Designing a minibinder against thioredoxin-dependent peroxiredoxin

The binder covers a patch of thioredoxin-dependent peroxiredoxin made of the start of a helix, its neighbouring loops and a pair of strands, where charged side chains lie among hydrophobic ones. All structures and effects on binding described here are computed, and none has been measured.

Target sequence: MTQLTGGDTAPAFTLADADGNRVSLADYAGRNVVVYFYPKAATPGCTTEACDFRDNLSSLDAAGYAVIGISPDSVEEIRAFADAEALTFPLLADPDAAVAKAWGVWGEKTVGDRTFDGVIRSTFVLDGDGVVQRAEYGVDADGHVARLRAELGV

Starting binder sequence: GAAAHRRYQARMLQAYYEFRHDMKEQFEREQRKRERRGASPGRLARLDREFKALLDEFLAFFDRVAAAGRLSTEDPEYKRHARRMEAHVAQ

Backbone model:
Amino acid sequence: MTQLTGGDTAPAFTLADADGNRVSLADYAGRNVVVYFYPKAATPGCTTEACDFRDNLSSLDAAGYAVIGISPDSVEEIRAFADAEALTFPLLADPDAAVAKAWGVWGEKTVGDRTFDGVIRSTFVLDGDGVVQRAEYGVDADGHVARLRAELGV
Amino acid sequence: GAAAHRRYQARMLQAYYEFRHDMKEQFEREQRKRERRGASPGRLARLDREFKALLDEFLAFFDRVAAAGRLSTEDPEYKRHARRMEAHVAQ
């Protein structure tokens, strides 16, 4: 899969949110948006990252940034995750990983002597025209949101 | 149906690998933080052995439920293993 770089138009998507409503990237036209991909709802790293976004959502919003989280979890799984962690920004279900693949965030991972394919934790900042301003692949969930805020001047 | 069950089992297999990957990364990160904060080599080695033992217990559980076609992140035994490893990493 080809990774995105600054200046690319981000691939379009329409995905279901935790309530089953259809959300398109085009719905964010005219706004900066942080789109982040995480491997699996309710794992410790993904929980840390989502909760850090939740805790900083008002600051990001005040600076003009919406936040969207995308994972290969089902609608039911992301609803349970949002409820358990009181997440207030959209989580979108990408169960066939089609959006992850189009954005170049699907790749080989290793645990012990096993390899498997999955979402590589990644974060993108898009402008109001859906153009990539920042693309980070392989982010460490610990401290990620604080670093992103510093980079954005938020 | 059978096709839906196979898809669910494939998703659960993915979820088990993702959890294992995430826990190992977090444990290694915490060990690096402990080392930077001056933890003794003896303490670091003990924590490594304890984490490996917890992981071995999880993998034994995984082998049983995978063989039976009963992988689920909603399984109370899965949740108990997950909580034990999370608590160990946080100490």

The 91-residue binder lays its first helix across this patch, from the target's Val111 and Phe116 to Thr43 and Pro44. Each round alters the best design so far, called the template, and is judged against it.

Round 1 makes the replacement Arg29Lys in the first helix, where the arginine forms a salt bridge with the target's Asp140 and leans on Asp142. Predicted binding is essentially unchanged, and the template stays. Lysine keeps the bridge to Asp140, so either positive side chain seems to serve.

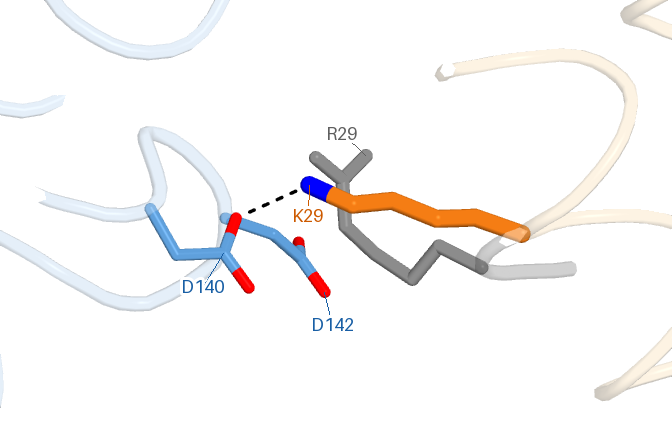
Arg29Lys beside the target's Asp140 and Asp142, with the old side chain gray, the new one orange and target residues blue. The close-ups each come from a single predicted structure, whose polar contacts are dashed; the text goes by what most predictions agree on, which may be fewer bonds.

Round 2 tries Glu18Asp. This first-helix glutamate lies against the target's Pro39, Lys40, Lys109 and Phe116, pairing its charge with Lys109. The variant ranks far worse and is dropped. No reliable complex is modelled. Aspartate keeps the charge but is one carbon shorter, and may not reach the lysine.

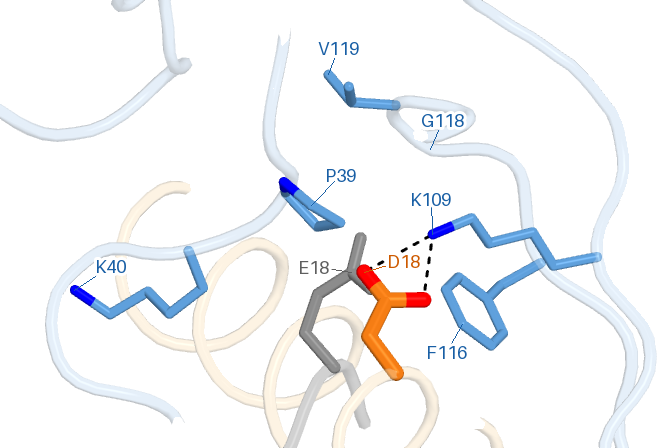
Glu18Asp with the target's Pro39, Lys40, Lys109 and Phe116.

Round 3 combines Arg11His/Phe19Tyr/Asp22Asn/Met23Arg, all in the first helix. Arg11 pairs with the target's Glu77, while the other three gather around its Pro44. Asp22 also hydrogen-bonds to the backbone of target Gly45 and bridges to Arg121. Predicted binding is greatly reduced, so the set is discarded. The binder has no dependable placement. Neutralising Asp22 is a plausible cause, but no single replacement can be blamed.

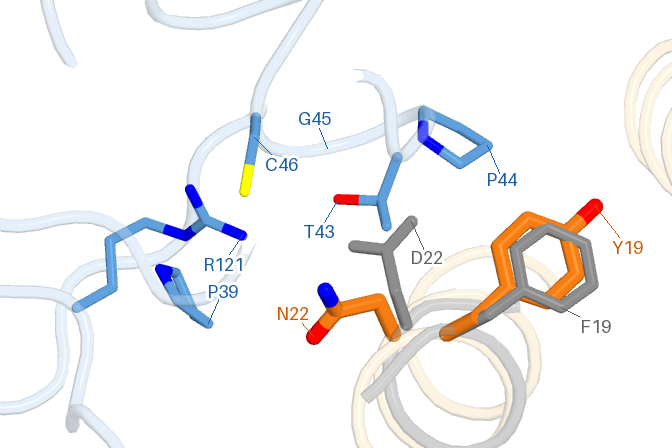
Asp22Asn and Phe19Tyr, overlaid on the template's pose, near the target's Thr43, Pro44, Gly45 and Arg121.

Round 4 tests Glu18Lys, at the glutamate that pairs with the target's Lys109. It comes out far behind in the prediction and is set aside. The model finds no convincing complex, probably because a positive charge now faces the target's Lys40 and Lys109.

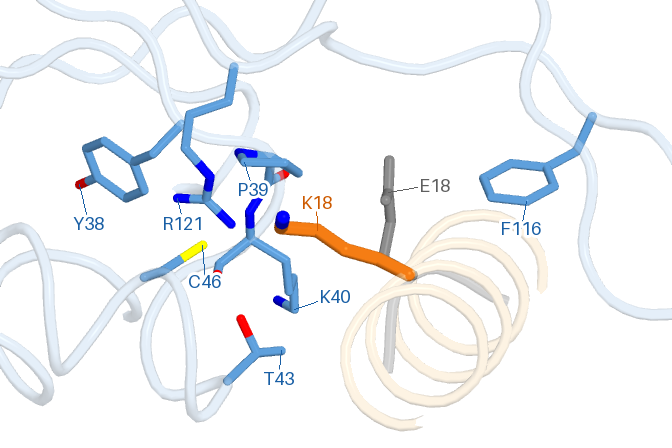
Glu18Lys, overlaid on the template's pose, among the target's Pro39, Lys40, Phe116 and Arg121.

Round 5 makes Phe62Met in the second helix, at a residue with no lasting target contact. Predicted binding is improved, and this becomes the template. Methionine also stays clear of the target, and the binder's Lys33 loses its bridge to target Asp142. The contacts do not explain the gain, though the binder's helices may settle together differently.

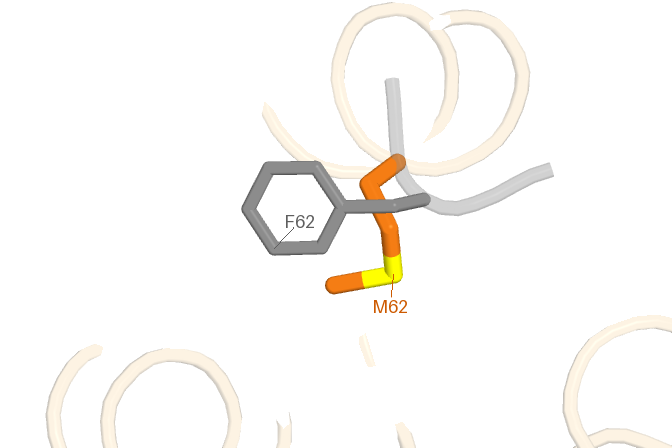
Phe62Met, with no target residue near enough to be drawn.

Round 6 tries Tyr17Phe in the first helix. The tyrosine rests on the target's Val111, Arg114 and Phe116 and hydrogen-bonds to Arg114. The replacement is predicted to impair binding severely and is not kept. No trustworthy pose emerges. Phenylalanine lacks the hydroxyl, so this template may depend on that hydrogen bond.

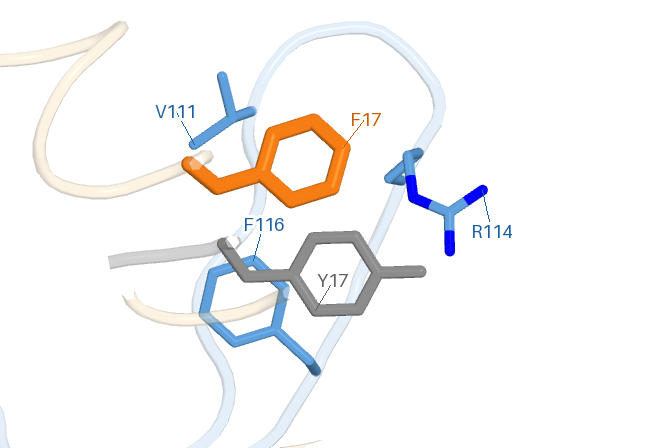
Tyr17Phe with the target's Val111, Arg114 and Phe116.

Round 7 tests Glu18Trp. Here the glutamate touches the target's Lys40 and Phe116 and still bridges to Lys109. The design ranks far worse, leaving the template in place. Its position on the target is uncertain. With shorter, positive and bulky residues all faring badly, the site appears to need both glutamate's charge and its length.

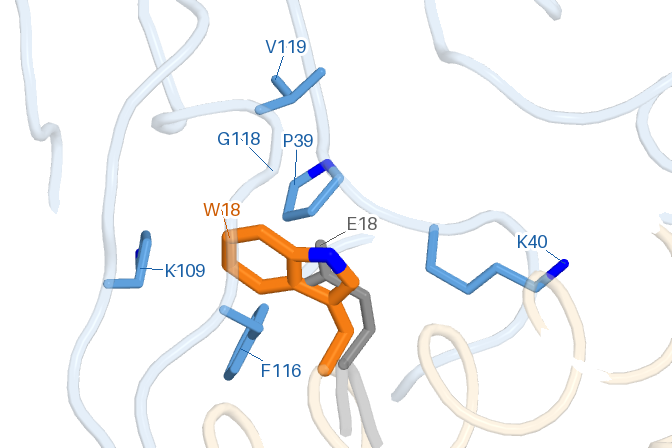
Glu18Trp with the target's Pro39, Lys40, Lys109 and Phe116.

Round 8 brings Arg20Lys/His21Phe/Lys24Gln/Ala39Thr. In the first helix, Arg20 touches the target's Val111 and His21 lies against Lys109 and Phe116. Neither Lys24 nor the loop residue Ala39 has a steady partner. Predicted binding is greatly improved, and all four carry forward. Phe21 keeps the histidine's partners and adds target Thr110, while Gln24 meets Val111 and hydrogen-bonds to the backbone of Thr110 and Gly112. Lys20 only grazes Val111, and Thr39 stays off the target. A more hydrophobic ring and an amide suited to exposed backbone could both help, but their shares cannot be separated.

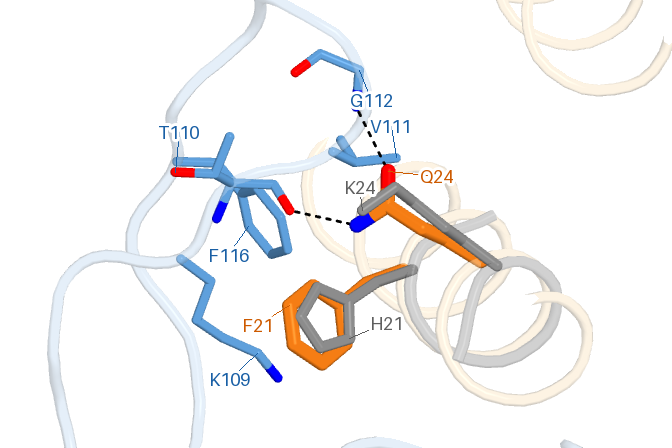
His21Phe and Lys24Gln along the target's Lys109, Thr110, Val111, Gly112 and Phe116.

Round 9 makes Arg11Gln, where the arginine now just brushes the target's Pro72. The prediction shows no real change, and the arginine stays. Glutamine makes no persistent contact, suggesting that this position contributes little.

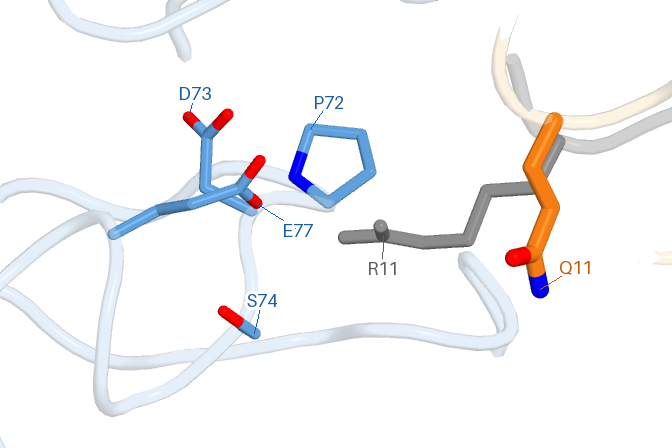
Arg11Gln near the target's Pro72 and Glu77.

Round 10 repeats Tyr17Phe on the current template, whose tyrosine touches the target's Val111, Arg114 and Phe116 without a hydrogen bond. This time it comes out ahead in the prediction and is adopted. Phenylalanine keeps the same partners, and the binder's Phe21 trades target Thr110 for Val111. The hydroxyl was probably dispensable once it had no bond to make, which shows how a replacement can depend on its surroundings.

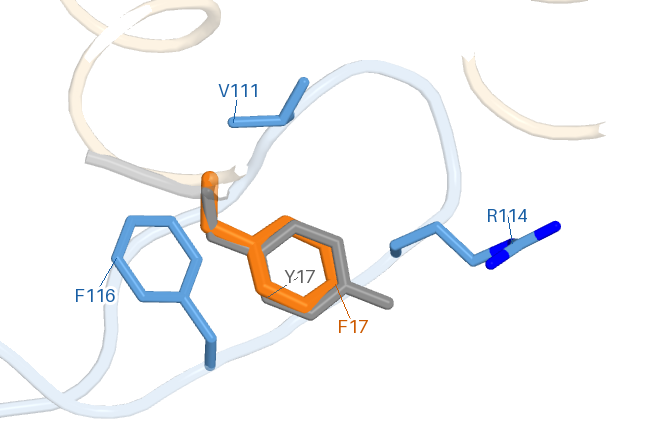
Tyr17Phe against the target's Val111, Arg114 and Phe116.

Round 11 tries His5Arg/Phe17Tyr/Lys20Leu/Gln26Arg in the first helix. His5 is off the interface, Phe17 covers the target's Val111, Arg114 and Phe116, Lys20 skims Val111, and Gln26 touches Pro44. Predicted binding is about the same, so the template stands. Tyr17 lets go of Val111 as Leu20 settles against it, Arg26 keeps Pro44, and Arg5 finds no partner. Small gains and losses may cancel.

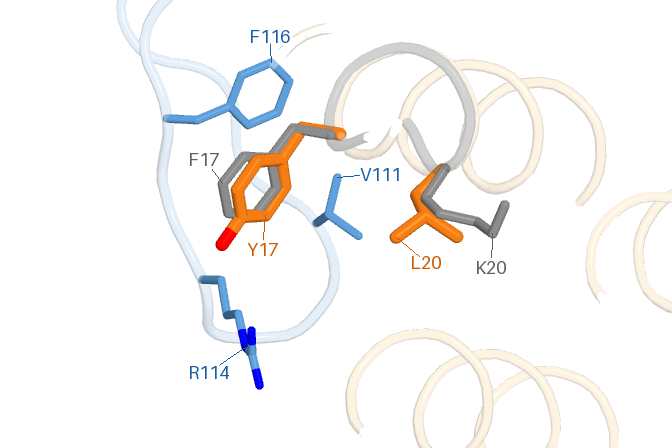
Phe17Tyr and Lys20Leu with the target's Val111, Arg114 and Phe116.

Round 12 makes Glu86Met in the third helix, where the glutamate has no stable contact in this template. It is predicted to impair binding and is rejected. Methionine reaches the target's Pro44, but the binder's Phe17 loses Val111 and Phe19 loses Lys40. The added contact may come at the price of shifting the first helix.

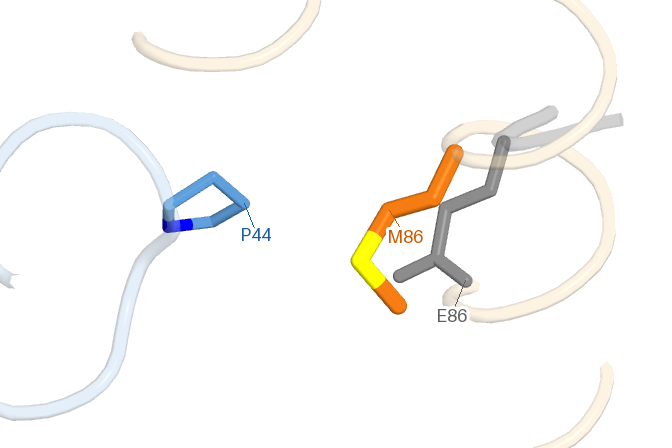
Glu86Met beside the target's Pro44.

Round 13 pairs Phe17Leu/Glu30Arg. Phe17 spans the target's Val111, Arg114 and Phe116, while Glu30, later in the same helix, has no regular partner. The variant ranks level with the template and is not adopted. Leucine retains only Phe116, and Arg30 makes no steady contact. A smaller hydrophobic residue thus seems tolerable at 17, at least in this pairing.

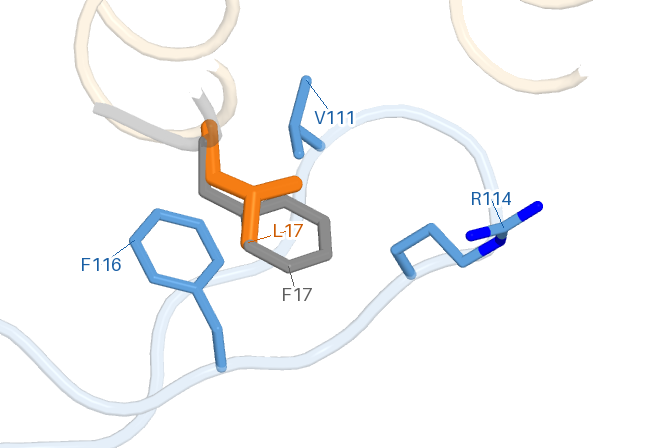
Phe17Leu with the target's Val111, Arg114 and Phe116.

Round 14 tests Ala15Pro/Leu55Phe. Ala15 lightly touches the target's Lys40, and Leu55, in the second helix, rests on Val111. Predicted binding is reduced, and neither is kept. Pro15 sits against Lys40 and Phe55 extends to Gly112, but the binder's Arg11 loses a bridge to target Glu77 and Phe17 leaves Arg114. Proline may distort the helix, or the larger ring may crowd the strands.

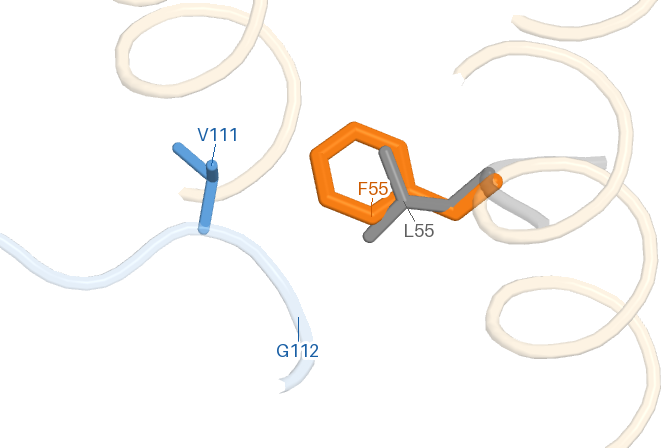
Leu55Phe with the target's Val111 and Gly112.

Round 15 makes Gln14Tyr/Arg29Ser in the first helix. Gln14 hydrogen-bonds to the backbone of the target's Asp117, and Arg29 bridges to Asp140 and Asp142. The pair ranks better in the prediction and carries forward. Tyr14 nestles against target Pro72, Trp106 and Gly118 and hydrogen-bonds to the backbone of Pro39 and Val119, while Ser29 only brushes Asp142. Tyrosine plausibly suits a hydrophobic hollow edged by backbone groups, although neither replacement is tested alone.

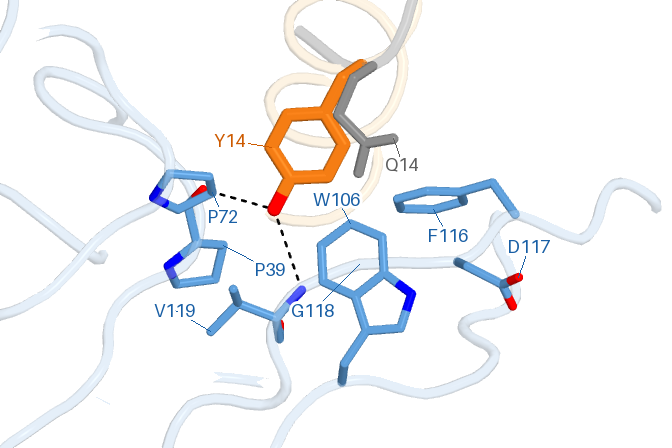
Gln14Tyr among the target's Pro39, Pro72, Trp106, Asp117, Gly118 and Val119.

This design is the best overall, with a confidently modelled interface and predicted binding far better than at the start. It carries Gln14Tyr/Tyr17Phe/Arg20Lys/His21Phe/Lys24Gln/Arg29Ser/Ala39Thr/Phe62Met.

Final binder sequence: GAAAHRRYQARMLYAYFEFKFDMQEQFESEQRKRERRGTSPGRLARLDREFKALLDEFLAFMDRVAAAGRLSTEDPEYKRHARRMEAHVAQ

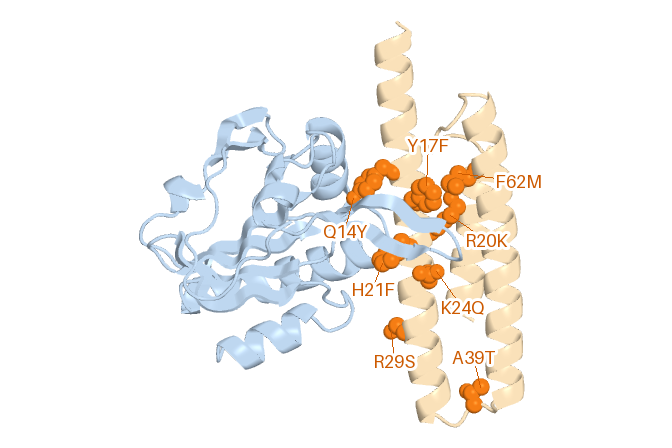
The final complex, with the target pale blue, the binder pale orange and side chains that differ from the start as orange spheres.

Against this target, the predictions favor a helix with glutamate at 18 facing the target's Lys109 and, less directly tested, aspartate at 22 meeting Thr43, Gly45 and Arg121. They favor hydrophobic residues at binder positions 17 and 21 over the target's Phe116, with a hydroxyl at 17 apparently useful only when it has a partner. The best design also places Tyr14 beside the target's Trp106 and Gln24 along the backbone of Thr110 and Gly112, and has methionine at 62, away from the interface. Binder positions 11 and 29 look permissive, and Arg32 and Lys33 pair with the target's Asp140 and Asp142 in the final model. The predictions argue most strongly against shortening, reversing or enlarging Glu18, and also disfavor methionine at 86 and the combination of proline at 15 with phenylalanine at 55.